# Nanobody substitutions against endoribonuclease YbeY

The target is endoribonuclease YbeY from the Patescibacteria group: MISIEVMNLTKQKIAEKDVMLTIKKIIKKLRQKKGFSFLKTVDLSIAFIGEGEMKKINKKYRKINKPTDELSFLLSKTKTKLSGEILLCPTIINQKNYSLLTTHYSLKLNYLLAHAFLHLCGFDHKTNKQYKVMEKIAKKLY

The starting nanobody, numbered sequentially along its chain, is: QVQLVETGGGLVQPGGSLRLSCTASGFKLNVLFQTWYRQAPGKQRELVAVILPAFPVNNYTDSVRGRFTISRDNTKNMVYLQMNSLKPEDTAVYYCNVPSASSWGQGTQVTVSS

A model of the two together, with the target as the first chain:
């Protein structure tokens, strides 16, 4: 069972249905892969927040006193269930290029949704090798 | 089925305080946004406060910021709205909600009058 909530806490227009469809597609593709049995049940909250609120959260939890485009927070992970939250800042997303050869907001958002969810699944990109593995998987999701 | 019950409304003088409670039965609230809305006579229902499930971050509409506090007690499966420095314009029926399920409680009346 996949249960997803999306809420826009900003004044910017967000295509919440498209976000919902994209993240469901990402989860369904990952569930088909070996090693993802913990995705049998997924509870996920996705919130779009402003720069000010993102800055406060980033300072509190990462000790970085500036806004960021994305934060993810794992609530629980069992053998068959993943629960978590993804926070997105549309203003910062608009400002970044992500090496996608496009400024199209929807494509940048799909990139971030894939990467944020992989972070919740336990993928990391602290090294160049880890980054390349994560990118390879993410490209197949969207 | 999810049932939401709001309690704690009443009549209070300007400057007073009330604490609203929201209880969900048959469902755990721990991974969903919890919100408070209010509807004054002749007006549309408006968002008052939201609490995020994973991050302890509260967001408020401007008219209540600094006066109202949303909180959650996971051990009791309850969400609260502490309302301080109440004003006559805060008079409304207050609803708690679970946005993803479109679940509405019955509401609790708050009346601020001298």
């Amino acid at each position: 069972m996949i249960s997803i909530e999306v809420m826009n806490l900003t004044k910017q227009k967000i295509a919440e249905k498209d976000v919902m469809l994209t993240i469901k597609k990402i989860i369904k593709k990952l569930r088909q892969k070996k090693g993802f049995s913990f995705l049998k049940t997924v509870d996920l909250s996705i919130a779009f927040i402003g720069e000010g609120e993102m800055k406060k959260i980033n300072k509190k939890y990462r000790k970085i006193n500036k806004p960021t485009d994305e934060l993810s927070f794992l609530l629980s992970k069992t053998k068959t269930k993943l629960s978590g939250e993804i926070l997105l800042c549309p203003t910062i997303i608009n400002q970044k290029n992500y090496s996608l050869l496009t400024t199209h907001y929807s494509l940048k958002l799909n990139y971030l949704l894939a990467h944020a969810f992989l972070h919740l699944c336990g993928f990391d990109h602290k090294t160049n090798k880890q980054y390349k593995v994560m990118e390879k998987i993410a490209k197949k999701l969207y | 089925q999810v049932q939401l019950v709001e309690t704690g409304g009443g009549l209070v003088q300007p400057g007073g305080s009330l604490r609203l409670s929201c209880t969900a039965s048959g469902f755990k609230l721990n991974v969903l946004f919890q919100t408070w809305y209010r509807q004054a006579p002749g007006k549309q229902r408006e968002l008052v406060a939201v609490i995020l499930p994973a991050f302890p971050v509260n967001n408020y509409t401007d008219s209540v910021r600094g006066r109202f506090t949303i909180s959650r007690d996971n051990t009791k499966n309850m969400v609260y709205l502490q309302m301080n420095s109440l004003k006559p314009e805060d008079t409304a029926v207050y609803y708690c909600n679970v946005p993803s399920a479109s679940s509405w409680g019955q509401g609790t009346q708050v009346t601020v009058s001298s």

All structures and binding effects here are computed predictions, not laboratory measurements.

## CDR contacts with the strands and helix

What happens when p.Phe33Trp and p.Phe55Leu change two aromatic residues of the binder? Phe33, in CDR1, rests on target Glu5, Val6, Met7, Ser45 and Ala47. Phe55, in CDR2, lies against target Ile57, Tyr61, Phe73 and Leu87, with a backbone hydrogen bond to Glu85.

Result: The pair is predicted to be damaging, and the starting design stays. The variant cannot be placed reliably. Tryptophan may crowd one site, or leucine underfill the other.

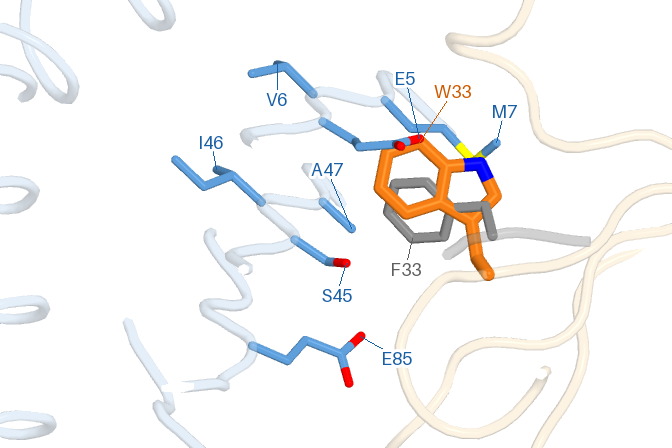
p.Phe33Trp near target Glu5, Met7, Ser45 and Ala47, with the old side chain gray, the new one orange and target residues blue. Dashes in these pictures mark polar contacts in a single prediction; the description keeps to bonds found in a majority of the models.

How does the binder take p.Phe33Tyr with p.Asn58Asp? The first adds a hydroxyl to the ring lying on the target's strands. The second charges a CDR2 position with no steady contact.

Result: The prediction is damaging, with no dependable binding pose. Burying a hydroxyl could be costly, but the added charge may also contribute.

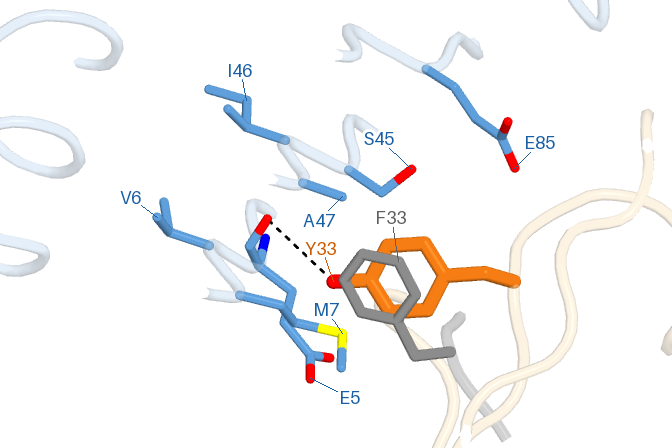
p.Phe33Tyr beside target Met7, Ser45, Ala47 and Glu85.

What do p.Leu52Asn and p.Val57Leu do in CDR2? Binder Leu52 grazes target Leu9, Ala47, Glu85 and Leu87, while binder Val57 meets the target's helix at Glu53 and Ile57.

Result: This variant is predicted to be damaging, and its placement is uncertain. An amide may suit the largely nonpolar surroundings of position 52 poorly, or leucine may be too long at 57.

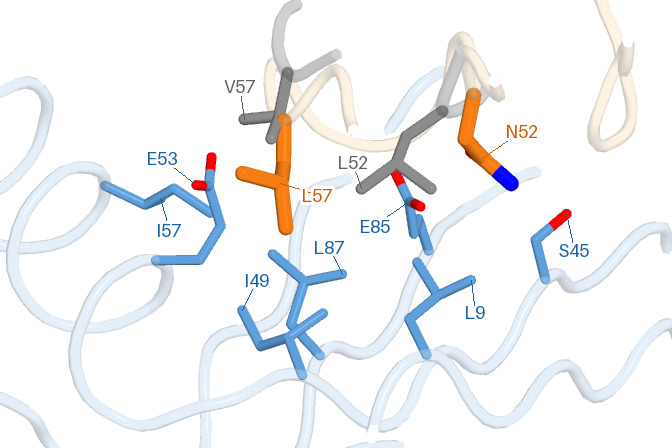
p.Val57Leu and p.Leu52Asn, laid onto the earlier design's pose, with target Leu9, Glu53, Ile57 and Leu87.

What follows from p.Asn59Met with p.Ser100Tyr? Binder Asn59, in CDR2, only brushes target Leu9. Ser100, in CDR3, sits against target Glu5 and hydrogen-bonds to it, partly through the backbone.

Result: The pair is predicted to be tolerated, with about the same standing as the starting design, which is retained. Without a reliable pose, contacts cannot explain this.

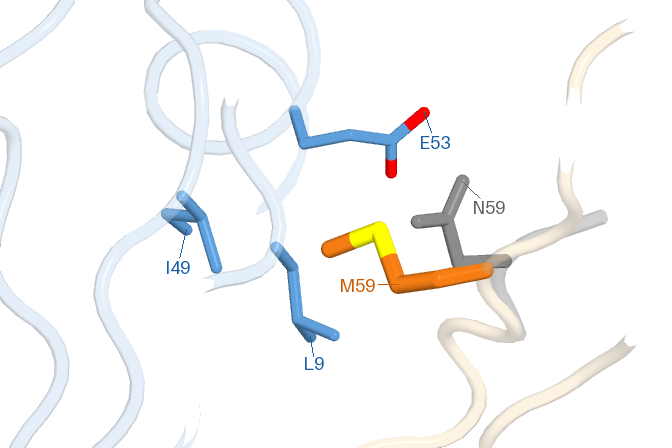
p.Asn59Met with target Leu9, Ile49 and Glu53.

What about p.Phe33Glu alone, putting a carboxylate in place of the binder's ring over target Met7 and Ala47?

Result: It is predicted to be damaging, and no trustworthy pose emerges. The likely costs are lost hydrophobic packing and a negative charge close to target Glu5 and Glu85.

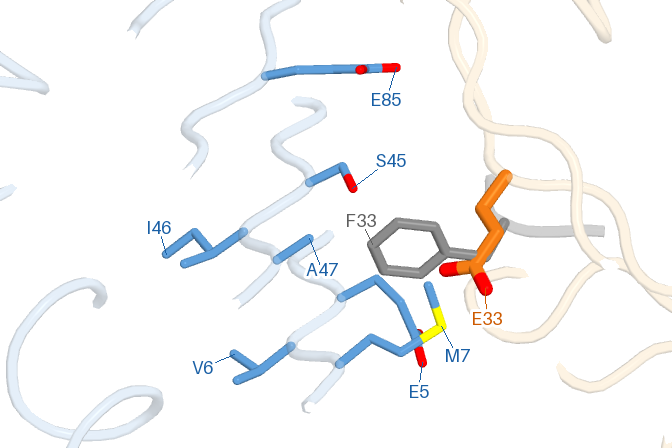
p.Phe33Glu among target Glu5, Met7, Ala47 and Glu85.

## Around target Met7, Leu9 and Asp43

How do p.Asn59Ile and p.Pro99Arg fare together? Binder Asn59 has only its faint contact with target Leu9, and Pro99, in CDR3, leans on target Met7.

Result: They are predicted to be advantageous, and this variant becomes the best design so far. Ile59 packs against target Leu9 and Glu53, and Arg99 against Glu5. Binder Ser100 loses its hydrogen bonds to Glu5, and Pro53 its contact with target Ser45. Better nonpolar coverage of Leu9 could explain the gain, though the substitutions are not separated.

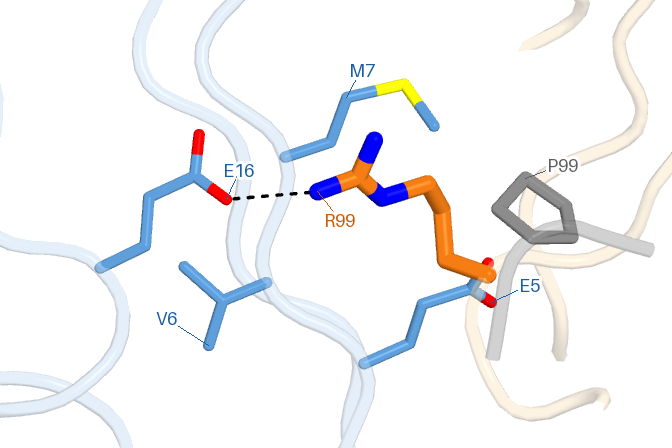
p.Pro99Arg with target Glu5, Val6, Met7 and Glu16.

What is the effect of adding p.Phe33Trp and p.Ala54Gln? Binder Phe33 now covers target Glu5, Met7, Ser45, Ile46 and Ala47. Ala54 nestles against target Phe73, Leu75 and Glu85, bonding to Glu85 through its backbone.

Result: Compared with the best design so far, the variant is predicted to be damaging and has no settled pose. Both side chains grow at closely packed sites, so crowding is plausible at either.

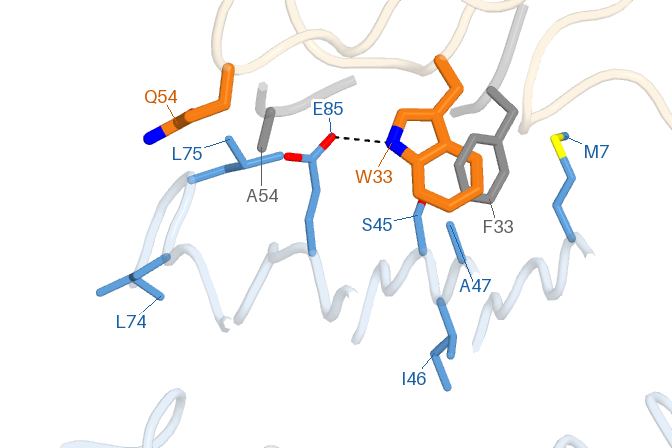
p.Phe33Trp and p.Ala54Gln near target Met7, Ala47, Leu75 and Glu85.

What does p.Leu29Ser do at a CDR1 position that makes no consistent contact with the target?

Result: This single substitution is predicted to be advantageous and is carried forward. Ser29 only skims target Asp43, but binder Val31 gains contact with target Leu44, Phe33 with Val6, and Ser100 regains its backbone bond to Glu5. The benefit seems indirect, perhaps because a small polar residue lets CDR1 settle.

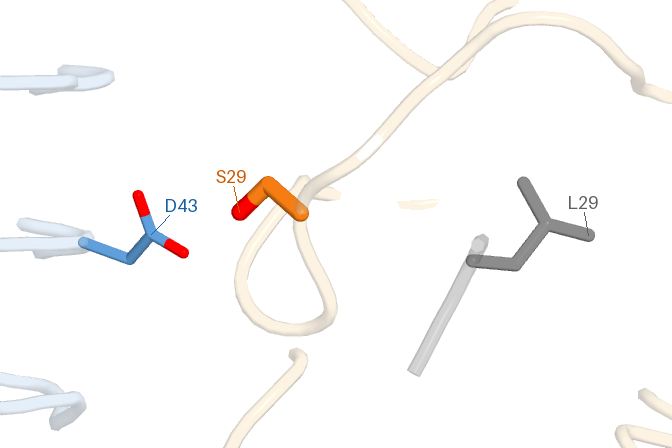
p.Leu29Ser near target Asp43, with the previous binder laid onto the variant's pose.

## CDR2 packing

How does p.Leu52Gln affect the binder, given that Leu52 now rests against target Leu87?

Result: The prediction is strongly damaging, and the variant has no credible pose. Glutamine probably brings an amide into a hydrophobic spot with few bonding partners, which would also fit the earlier variant containing asparagine here.

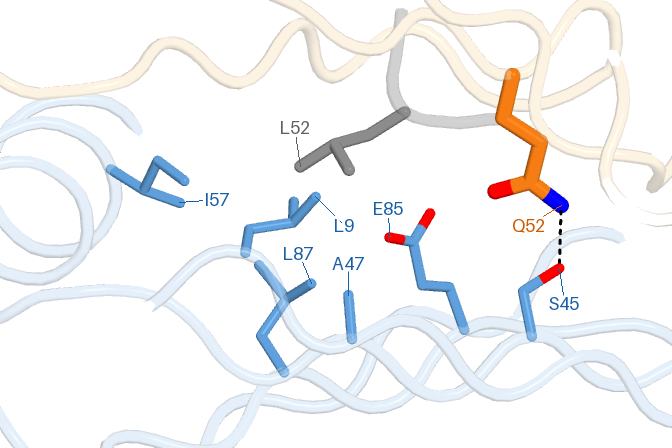
p.Leu52Gln with target Leu9, Ala47, Glu85 and Leu87.

What happens when p.Pro53Leu and p.Val57Phe enlarge two CDR2 side chains? Binder Pro53 touches target Ser45 and Glu85, and binder Val57 touches target Ile57.

Result: The combination is predicted to be strongly damaging. The pose shifts, with Leu53 meeting target Leu75 and bonding to Glu85 through its backbone, and Phe57 meeting target Lys56 and Ile57. Binder framework Leu47 gains target Met7 and Leu9, but CDR1 loses Asp43, Leu44 and Val6. Extra bulk, or the loss of proline's rigidity, may push the binder out of position.

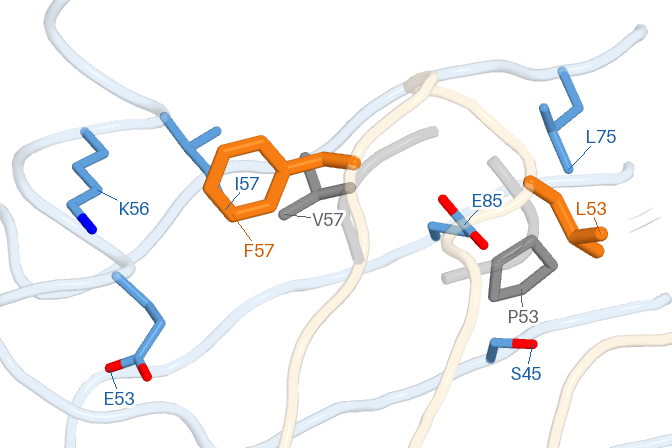
p.Pro53Leu and p.Val57Phe with target Lys56, Ile57, Leu75 and Glu85.

What comes of p.Val50Ala, which shortens a binder side chain lying against target Leu9?

Result: It is predicted to be damaging. Ala50 hardly reaches Leu9, binder Phe33 loses target Val6, and the backbone bonds from Phe55 to target Glu85 and Ser100 to Glu5 disappear. Valine's two methyl groups apparently help steady the wider interface.

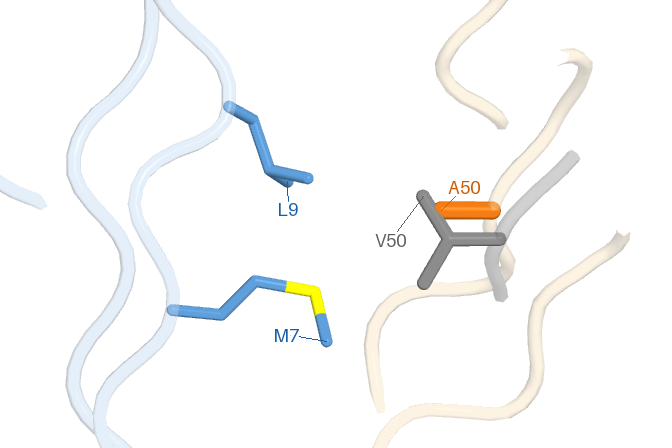
p.Val50Ala beside target Met7 and Leu9.

## The edges of the loops

How does the same shortening play out in CDR1 with p.Val31Ala? Binder Val31 contacts target Asp43 and Leu44.

Result: This substitution is predicted to be tolerated, making little difference, and is not adopted. Ala31 keeps Asp43 but loses Leu44, and Phe33 loses target Val6. Binder Ser29 gains a hydrogen bond to Asp43, and binder Asp62 a salt bridge with target Lys11. The gains and losses may cancel.

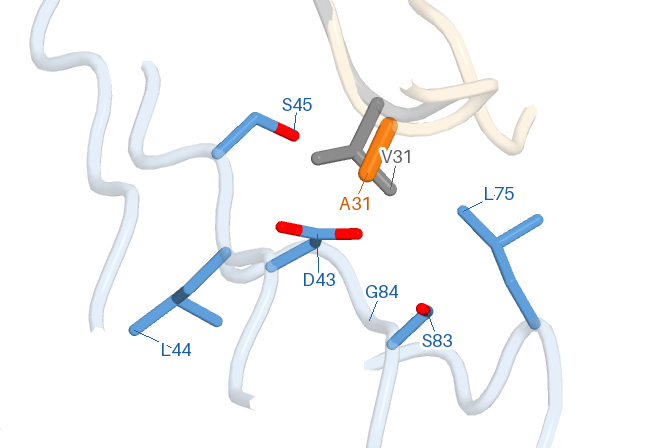
p.Val31Ala with target Asp43, Leu44 and Ser45.

What does p.Pro56Asp change at a CDR2 position where proline just grazes target Tyr61?

Result: It is predicted to be advantageous, giving a new best design so far. Asp56 has only a light contact with target Lys60. Its neighbour Phe55 gains a backbone bond to target Tyr61 and packing on Ser72, while Phe33 loses Val6 and Ala54 loses Leu75. Removing proline may let the loop fit the helix better, and the nearby lysine may welcome the negative charge, though no salt bridge appears.

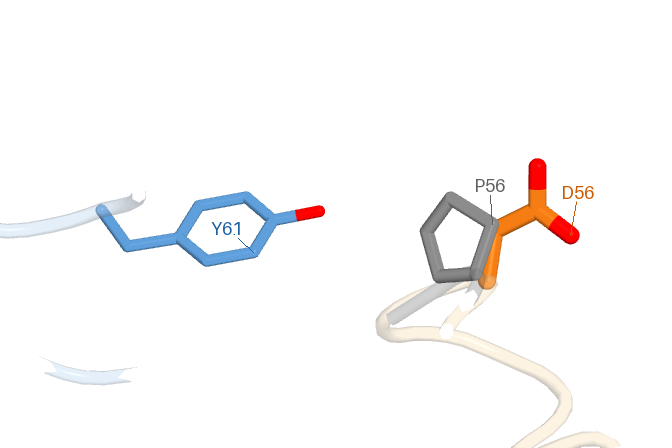
p.Pro56Asp next to target Tyr61.

What results from p.Leu32Gly with p.Arg99Asn? Binder Leu32 scarcely contacts target Glu5. Arg99 packs against target Glu5 and Met7, hydrogen-bonds to Glu5 and the Val6 backbone, and forms a salt bridge with Glu16.

Result: The pair is predicted to be advantageous, and both substitutions are kept. Gly32 and Asn99 merely brush target Glu5 and Ser45, with Asn99 also near Ser3. Binder Phe33 gains target Glu85, Ala54 regains Leu75, and Asp56 forms a backbone bond to Lys60, while Phe55 loses its bond to Glu85. Smaller residues may let the core seat better, but the contacts do not fully explain why giving up arginine's interactions costs so little.

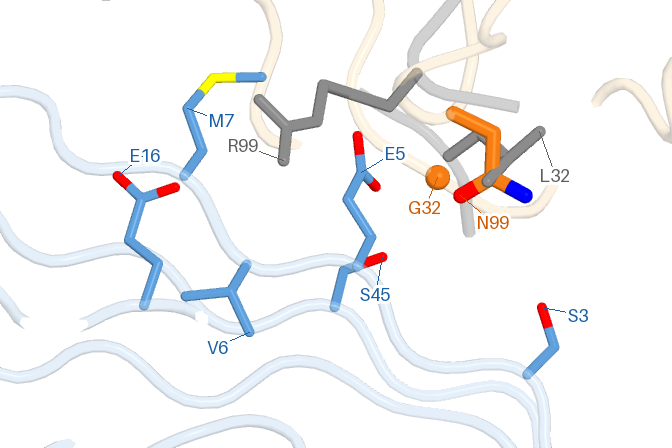
p.Arg99Asn and p.Leu32Gly with target Glu5, Val6, Met7, Glu16 and Ser45.

## The helix side and the Glu5 strand

How do p.Phe55Ile and p.Ile59Asn affect this design? Binder Phe55 sits among target Ile57, Tyr61, Leu71, Ser72, Phe73, Glu85 and Leu87, with backbone bonds to Lys60 and Tyr61. Ile59 covers target Leu9 and Glu53.

Result: Together they are predicted to be strongly damaging. Ile55 retains only target Ile57, Tyr61 and Phe73, and Asn59 only Leu9. Binder Phe33 also loses Glu85, Leu52 loses Leu87, and Asp56 its bond to Lys60. Isoleucine probably underfills the ring's pocket, but the substitution at 59 may account for much of the loss.

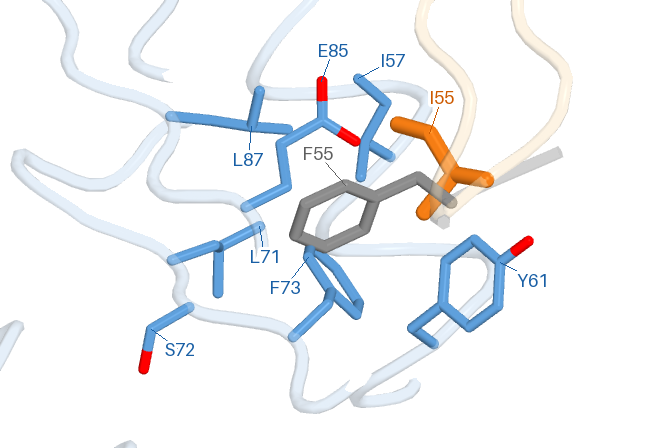
p.Phe55Ile among target Ile57, Tyr61, Leu71, Phe73 and Leu87.

What about p.Val31Ala with p.Ser100Gln? Binder Val31 now only skims target Asp43, while Ser100 lies against target Glu5 and hydrogen-bonds to it.

Result: A damaging effect is predicted. Gln100 makes no steady contact, and Ala31 grazes target Leu75 and Ser83. Since p.Val31Ala was tolerated in an earlier design, the lost bonds to Glu5 are the likelier cause.

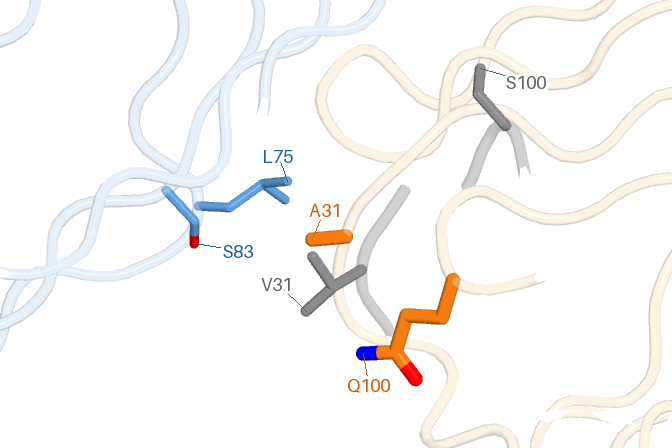
p.Ser100Gln and p.Val31Ala with target Leu75 and Ser83, the previous binder laid onto the variant's pose.

How does p.Ile59Asn combine with p.Ser100Gln? These replace the binder residues that cover target Leu9 and Glu53 and that bond to Glu5, respectively.

Result: The variant is predicted to be strongly damaging. Asn59 keeps Leu9 but loses Glu53, and Gln100 again lacks a steady partner. The contacts from binder Phe33 to target Glu85, Leu52 to Leu87 and Asp56 to Lys60 vanish, as in the other variant carrying p.Ile59Asn. This suggests that Ile59 helps hold CDR2 in place, although it is never tested alone.

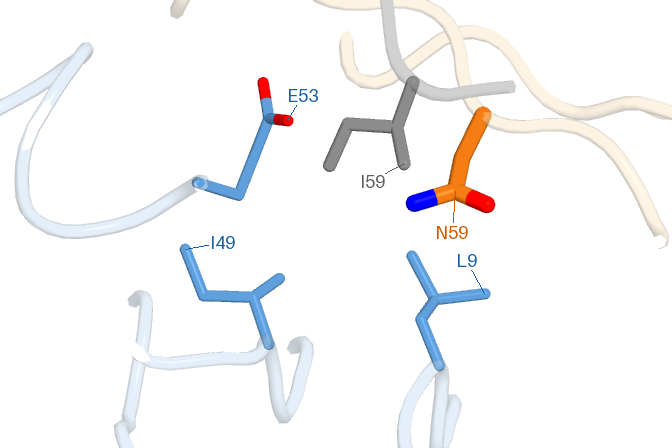
p.Ile59Asn with target Leu9, Ile49 and Glu53.

## The whole interface

The best design overall carries p.Leu29Ser, p.Leu32Gly, p.Pro56Asp, p.Asn59Ile and p.Pro99Asn relative to the start. It is predicted to be far better than the starting design, and its interface is modelled with confidence.

Its sequence is: QVQLVETGGGLVQPGGSLRLSCTASGFKSNVGFQTWYRQAPGKQRELVAVILPAFDVNIYTDSVRGRFTISRDNTKNMVYLQMNSLKPEDTAVYYCNVNSASSWGQGTQVTVSS

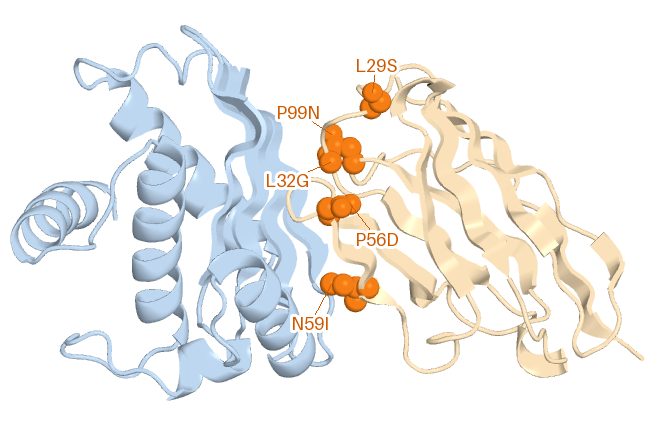
The final complex, with the target pale blue, the binder pale orange and side chains that differ from the start as orange spheres.

The predictions favor a hydrophobic core built on two binder phenylalanines. Phe33 lies across the target's strands at Met7, Ser45 and Ala47, and Phe55 fills the pocket between Ile57, Tyr61, Phe73 and Leu87. Aliphatic side chains support them, with binder Leu47, Val50 and Ile59 around target Leu9, and Leu52 against Leu87. Compact residues appear to suit binder positions 53, 54 and 57.

Polar contacts complete the modelled interface. Binder Ser100 hydrogen-bonds to target Glu5, the backbone of residues 54 to 56 bonds to target Glu85, Lys60 and Tyr61, and framework Arg65 pairs with target Glu53. At the edges, the predictions favor serine at binder position 29, aspartate at 56, and glycine at 32 together with asparagine at 99.

The clearest things to avoid, each tested singly, are glutamate at binder position 33, glutamine at 52 and alanine at 50. Paired substitutions also argue, less directly, against larger rings at 33, aliphatic residues at 55, added bulk at 53, 54 or 57, asparagine at 59 and glutamine at 100.